# A minibinder interface on a DUF695 domain-containing protein

A tryptophan on a strand of the target, a DUF695 domain-containing protein, formed the centre of the binding site. The starting design, a 65-residue minibinder, surrounded it with hydrophobic side chains and paired a strand of its own with the target's. All structures and effects on binding described here came from calculation rather than experiment.

Target sequence: MLYDGGMTDENCTTTTVRMFPDYADTVLWLVFPIDYEDTGLSPDLIHQLDAWEQSYYEALDADFNWKSAEEARTFTQTGIDLAGQVANELGEEFVVEFASYEHHAPTYTVQSRSPADNDEAFAAFSTIVAELDAEDERAAQLVAEAGPDGEWTAYAPLSGETFTPGKHVPRTEDVD

Starting design: MPPLSPAAERIFRLVSRGFDPEEFERFLEFLLRHAEDEIEITLGGVVQLIFDPRSGRFSIRRIRQ

Computed backbone of the complex, before any changes:
Amino acid sequence: MLYDGGMTDENCTTTTVRMFPDYADTVLWLVFPIDYEDTGLSPDLIHQLDAWEQSYYEALDADFNWKSAEEARTFTQTGIDLAGQVANELGEEFVVEFASYEHHAPTYTVQSRSPADNDEAFAAFSTIVAELDAEDERAAQLVAEAGPDGEWTAYAPLSGETFTPGKHVPRTEDVD
Amino acid sequence: MPPLSPAAERIFRLVSRGFDPEEFERFLEFLLRHAEDEIEITLGGVVQLIFDPRSGRFSIRRIRQ
Repeated sequence: MLYDGGMTDENCTTTTVRMFPDYADTVLWLVFPIDYEDTGLSPDLIHQLDAWEQSYYEALDADFNWKSAEEARTFTQTGIDLAGQVANELGEEFVVEFASYEHHAPTYTVQSRSPADNDEAFAAFSTIVAELDAEDERAAQLVAEAGPDGEWTAYAPLSGETFTPGKHVPRTEDVD
Repeated sequence: MPPLSPAAERIFRLVSRGFDPEEFERFLEFLLRHAEDEIEITLGGVVQLIFDPRSGRFSIRRIRQ
């Protein structure tokens, strides 16, 4: 029996696609939401994803709580089925992750063991990933040139709050 | 987990020397408190990443010194 070497090599290049509704007119996410028209997924699958998204919003009350436990379970069950269909269209280079909003639902992940069923979707997602990688490489180059020690802060101008790594967030009084 | 987490993780990994989960959690909480802001991430006083928590996108700006 082969130990982990061969399986490790196959997993080196996988990308995680996340599925969840969050008022972005899509449920498909890499770092950011991917519009359905840019996914290349089959029209029937896009229709089902959009319907699933709308069913989530319809299953919530005015305080964003589930109207019933049954609707939460249906959201989870349908999401698991759709995650499998997305994974099959994208193929083995993609892992689909679905963390249901149903209370106590475990995160579901699925990865096809076959090449993509949908070459257009594979090409579209692969292009988006390549663009993200290029952005990251350019940003990493500039970060290394500007601050090789990893020294950084984050500032929220509207509030005046500053985040400093390794310490509590300073008070924002100096914005005044 | 908030929808912001993948975008926050991306930018945190770009600017930090490795991934400390406790520090990332504090960074994520900061971003959630300021989701309507454009967050200015400054490195070494010379480069900024301007991060928009709503879109999960950033742009790069050099700061002249």

Each mutant was built on and compared with the template, meaning the best design up to that point. Mutations always refer to the binder.

## The edges of the site

Gly56Arg yielded a binder predicted to grip the target more firmly than the starting design did. The glycine, on the binder's third strand, had only grazed target Val31. Arginine formed a salt bridge with target Asp22 and lay against Trp29 and Phe32, probably helping through both its charge and its long aliphatic stem. This mutant became the template.

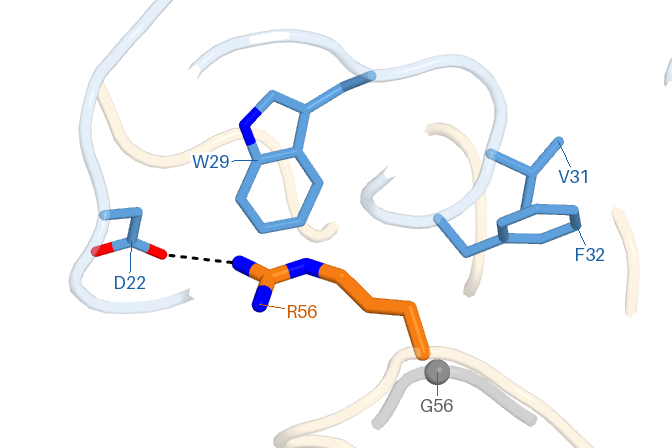
Gly56Arg near target Asp22, Trp29, Val31 and Phe32, with the old side chain in gray, the new one in orange and target residues in blue. These views use one predicted model apiece and draw its polar contacts as dashes; the text goes by what most predictions agree on, which may be fewer bonds.

The binder was next altered by Asp37Trp, and its predicted grip was greatly loosened. The loop aspartate had rested on target Ala156, Pro157 and Leu158 and hydrogen-bonded to the Leu158 backbone. The mutant could not be placed reliably, perhaps because a bulky indole could neither fit this turn nor replace that bond. It was discarded.

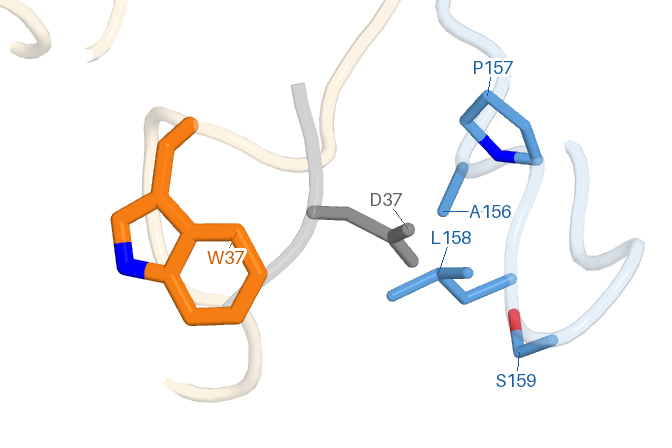
Asp37Trp, laid onto the template's pose, beside target Ala156, Pro157, Leu158 and Ser159.

For predicted binding, Pro3Ser with Glu23Val was beneficial. At the start of the first helix, proline had touched target Phe20. Serine kept that contact, reached Trp29 and hydrogen-bonded to Asp22 through both side chain and backbone, which proline cannot do. In the second helix, valine retained the glutamate's contact with target Pro165 but lost its bond to the Gly166 backbone. Both mutations were kept, though their contributions could not be separated.

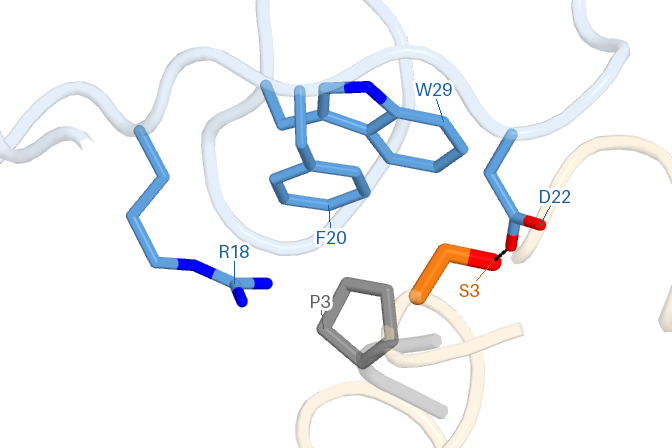
Pro3Ser with target Arg18, Phe20, Asp22 and Trp29.

## The second helix and the loop after it

When the binder took on Ala7Gln and His34Gln, the result was a large predicted loss of binding. Ala7, in the first helix, had scarcely met target Val31, whereas the loop residue His34 had lain on target Ala156 and hydrogen-bonded to Ser159 and Glu161. No dependable complex emerged. Either disruption of those bonds or crowding at position 7 might have been responsible, and the pair was dropped.

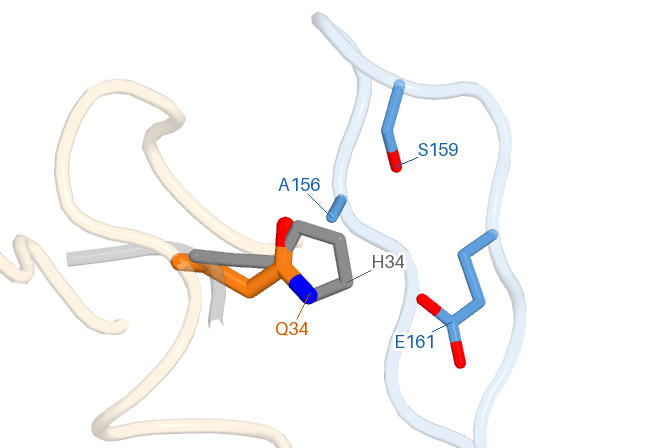
His34Gln, laid onto the template's pose, near target Ala156, Ser159 and Glu161.

Modelling Phe30His with Glu36Asp suggested much poorer binding. Phe30, in the second helix, had covered target Ala154, Tyr155, Ala156, Glu161 and Phe163, while the loop residue Glu36 only brushed Leu158. The mutant's position was uncertain, and it was rejected. A smaller, polar ring on this largely hydrophobic patch seemed the likelier cause, although it was not tested alone.

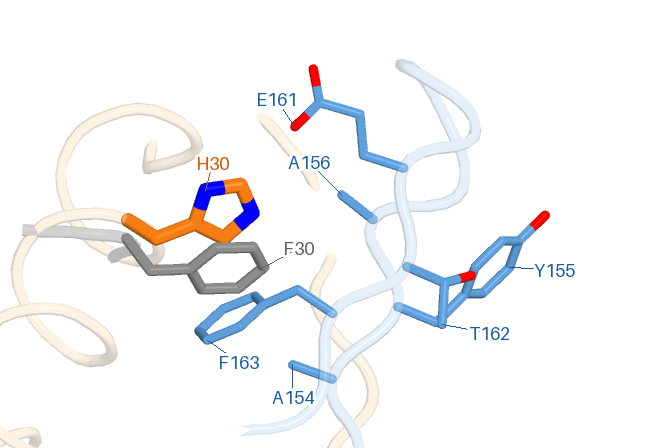
Phe30His against target Ala154, Tyr155, Ala156, Glu161, Thr162 and Phe163.

## The flanks of the central tryptophan

Arg17Met with Arg62Asn gave a binder expected to hold the target about as firmly as the template. The loop arginine had barely reached target Pro148, and methionine settled against Asp149 and Gly150. On the third strand, asparagine gave up Arg62's salt bridge to target Glu145. These changes may have been minor or may have cancelled out, and neither was retained.

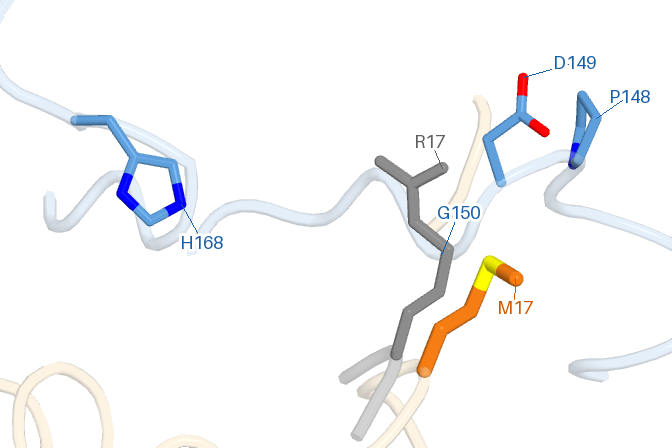
Arg17Met near target Pro148, Asp149, Gly150 and His168.

Introducing Val46Arg sharply weakened the modelled grip. Valine, on the second strand, had packed against Ala146 in the target's helix, and the mutant found no convincing placement. A long, charged side chain probably could not be accommodated at this close nonpolar contact, so valine stayed.

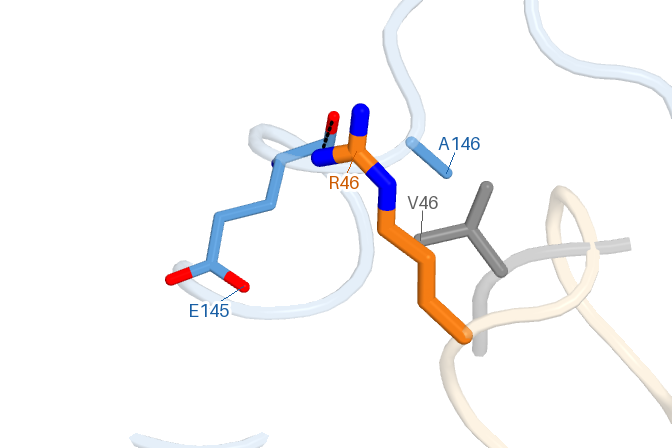
Val46Arg beside target Glu145 and Ala146.

As far as predicted binding went, Phe12Trp was essentially neutral. Both rings packed from the first helix onto the central tryptophan, target Trp152. The larger ring found no new partner, which may explain why it brought no advantage, and it was not adopted.

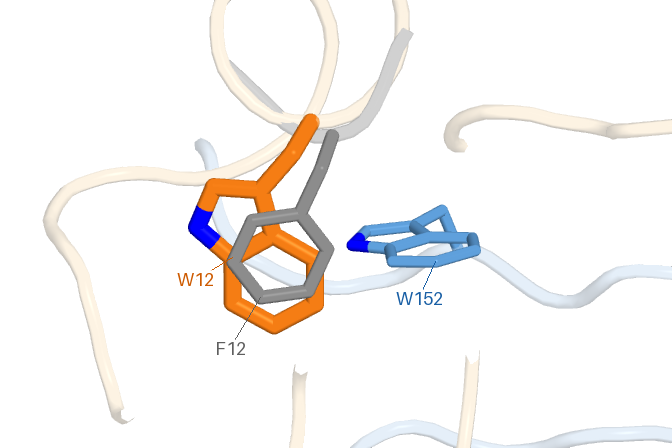
Phe12Trp against target Trp152.

Adding Arg26Trp and Arg61Phe produced little change in computed binding. In the second helix, Arg26 had lain on target Phe163 and hydrogen-bonded to the backbone of Thr164 and Pro165. Tryptophan kept the Phe163 contact and exchanged those bonds for packing on Pro165, Lys167 and His168, apparently an even trade. Position 61, on the third strand, hardly touched target Leu142 in either form. The template was unchanged.

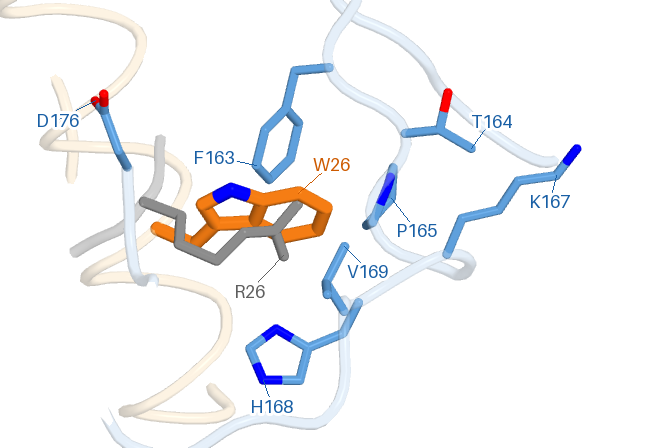
Arg26Trp with target Phe163, Thr164, Pro165, Lys167 and His168.

## The first helix and third strand

Ser3Lys was predicted to give far poorer binding. Serine had nestled against target Phe20 and Trp29 while bonding to Asp22, and the lysine mutant could not be positioned with confidence. Despite the neighbouring negative charge, lysine was probably too long for a space that had accepted proline and serine. Serine was retained.

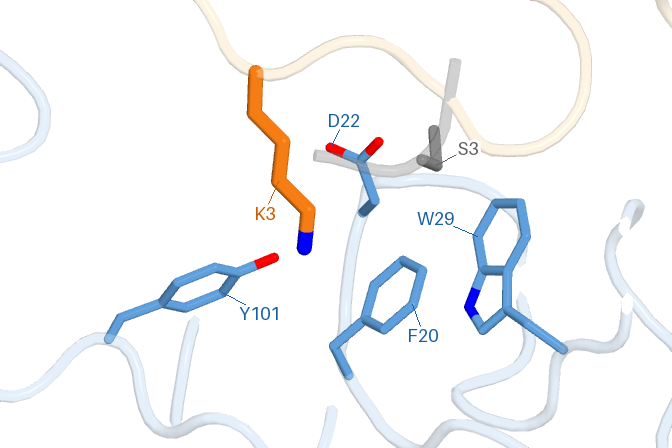
Ser3Lys, laid onto the template's pose, among target Phe20, Asp22, Trp29 and Tyr101.

Ile60Arg yielded a binder predicted to grip less firmly than the template. Isoleucine, on the third strand, had packed on Ala139 and Leu142 of the target's helix. Arginine kept only the Leu142 contact and came close to target Arg138. Charge repulsion and reduced packing plausibly accounted for the loss, and the mutant was set aside.

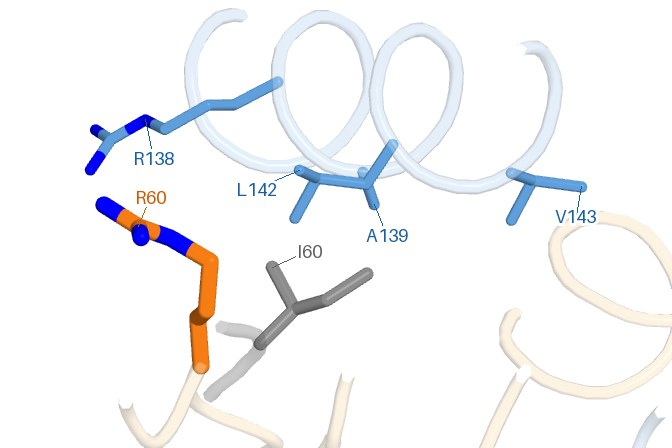
Ile60Arg near target Arg138, Ala139, Leu142 and Val143.

The binder was then altered by Met1Ser, Pro6Asn and Val15Ala, which tightened its predicted grip. Serine hydrogen-bonded to target Asp22, which the terminal methionine had merely skimmed. In the first helix, asparagine added a hydrogen bond to the proline's contact with target Arg18, and alanine still touched Trp152 as valine had. Binder Ile11 also came to rest on Trp152, and binder Arg13 formed a salt bridge with target Asp136. The polar additions may have helped, but no mutation was isolated. All three entered the template.

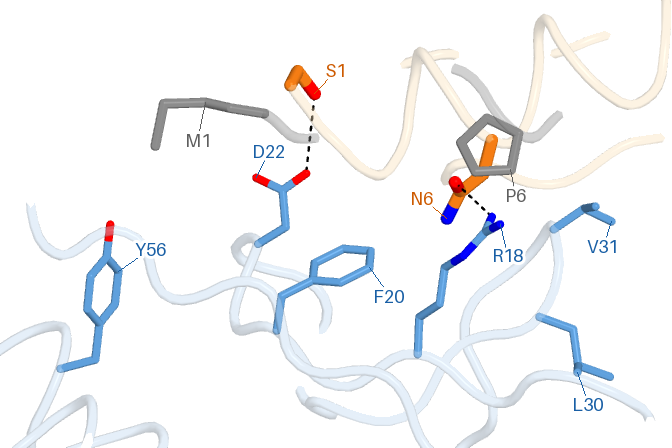
Pro6Asn and Met1Ser with target Arg18, Phe20, Asp22, Leu30 and Val31.

In the model, the combination of Ser3Pro, His34Pro and Arg56Gly was strongly detrimental. Pro3 still packed on target Phe20 and Trp29 but lost the hydrogen bond to Asp22. Pro34 made no lasting contact, forfeiting the histidine's bonds to target Ser159 and Glu161. Gly56 gave up the salt bridge to target Asp22, bonds to the Asp22 and Tyr23 backbone, and packing on Trp29. The loss agreed with the earlier result at position 56, though it could not be apportioned. The mutant was discarded.

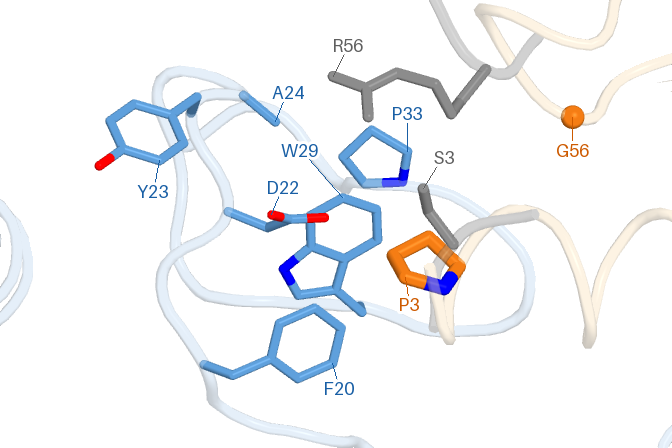
Ser3Pro and Arg56Gly near target Phe20, Asp22, Tyr23, Ala24, Trp29 and Pro33.

Taking on Pro2Arg left the binder's predicted affinity about the same. At the tip of the first helix, arginine preserved the proline's contacts with target Phe20 and Tyr101 and added a hydrogen bond to the Ala99 backbone. Binder Asn6 lost its hold on target Arg18, however, possibly offsetting the gain. Proline was kept.

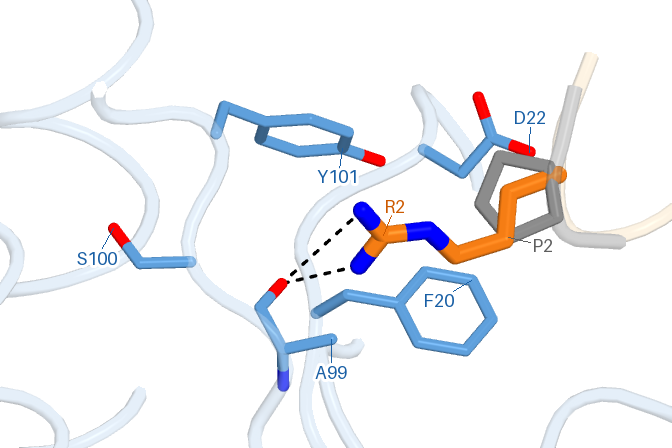
Pro2Arg with target Phe20, Asp22, Ala99, Ser100 and Tyr101.

## The faces of the two helices

Arg10Glu with Glu38Lys was predicted to give much weaker binding. Arg10, in the first helix, had packed on target Val31 and formed salt bridges with Glu135 and Asp136. Glutamate instead brought a negative charge close to Asp136. Because loop position 38 only grazed target Tyr155 and Pro157 before and after, the reversal at position 10 was the more plausible cause. Neither mutation was carried forward.

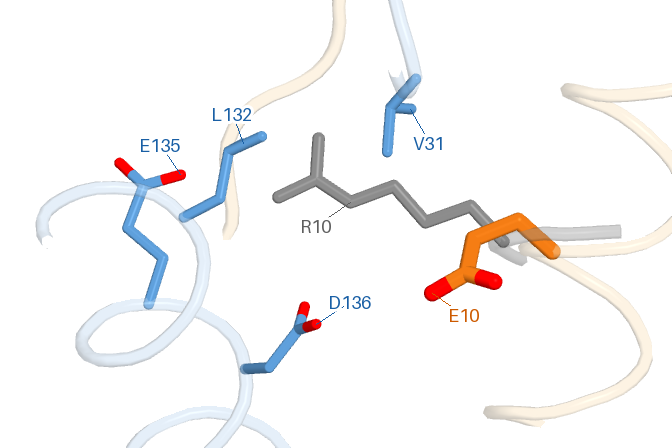
Arg10Glu facing target Val31, Leu132, Glu135 and Asp136.

Ser3Gly with Phe27Pro gave a binder expected to hold the target far less firmly. Glycine bonded to target Asp22 through its backbone but lost the serine's packing on Phe20 and Trp29. Phe27 had spanned target Trp152, Ala154 and Phe163, whereas proline reached only Trp152 and may also have distorted the second helix. Either change could have contributed, and both were rejected.

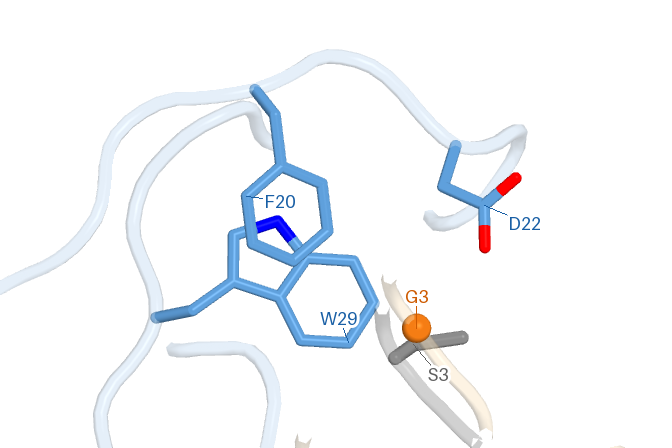
Ser3Gly beside target Phe20, Asp22 and Trp29.

Altering the binder by Arg10Val, Arg26Asp and Glu36Leu greatly loosened its predicted grip. Val10 lost the salt bridges to target Glu135 and Asp136 and touched target Leu2 and Tyr3 instead. Asp26 stayed on target Phe163 without the arginine's bond to the Pro165 backbone, and position 36 remained marginal to target Leu158. The result again fitted a preference for positive charge at position 10, without proving it. The template stood.

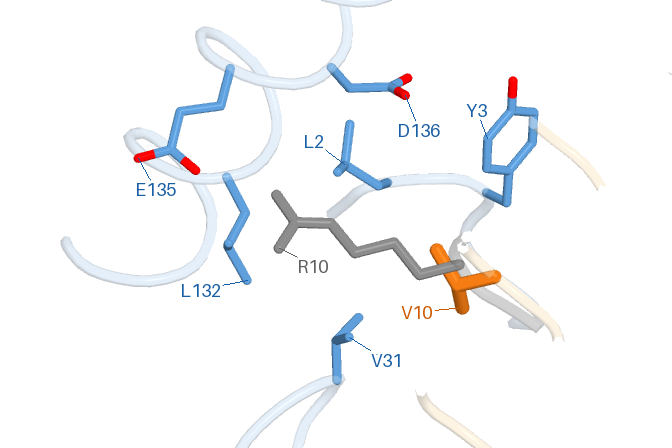
Arg10Val with target Leu2, Tyr3, Val31, Leu132, Glu135 and Asp136.

## The interface as a whole

The best design carried Met1Ser, Pro3Ser, Pro6Asn, Val15Ala, Glu23Val and Gly56Arg. It was predicted to bind far better than the starting design, and its interface was modelled with confidence.

Final design: SPSLSNAAERIFRLASRGFDPEVFERFLEFLLRHAEDEIEITLGGVVQLIFDPRSRRFSIRRIRQ

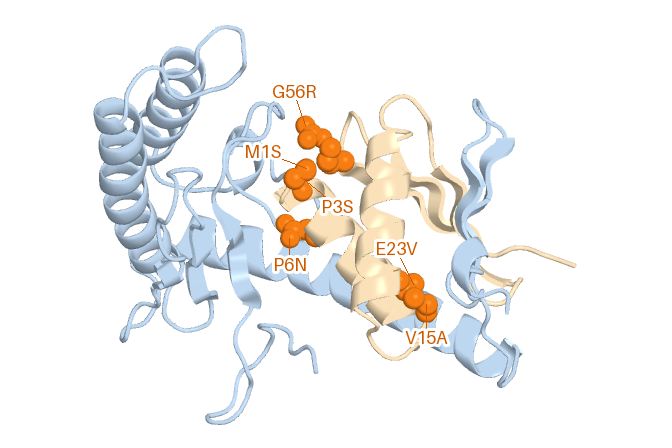
The final complex, with the target in pale blue, the binder in pale orange and side chains that differ from the start as orange spheres.

The predictions favored a hydrophobic centre, with binder Phe27 and Phe30 covering the target surface from Trp152 to Phe163, beside backbone pairing from binder Glu40, Thr42 and Gly44. Nonpolar side chains suited binder positions 46 and 60, along the target's helix, where arginine was unfavorable.

Around this centre, the models favored arginine at binder position 56 for target Asp22 and Trp29, and a small hydrogen-bonding residue at position 3. They also favored keeping binder Asp37 and, on evidence from combined mutations only, His34 and the Arg10 that faced target Glu135 and Asp136. Extra bulk at binder positions 2, 12 and 26 brought no evident gain. The changes to avoid were large side chains at positions 3 and 37, like charges placed together and, probably, proline within the second helix.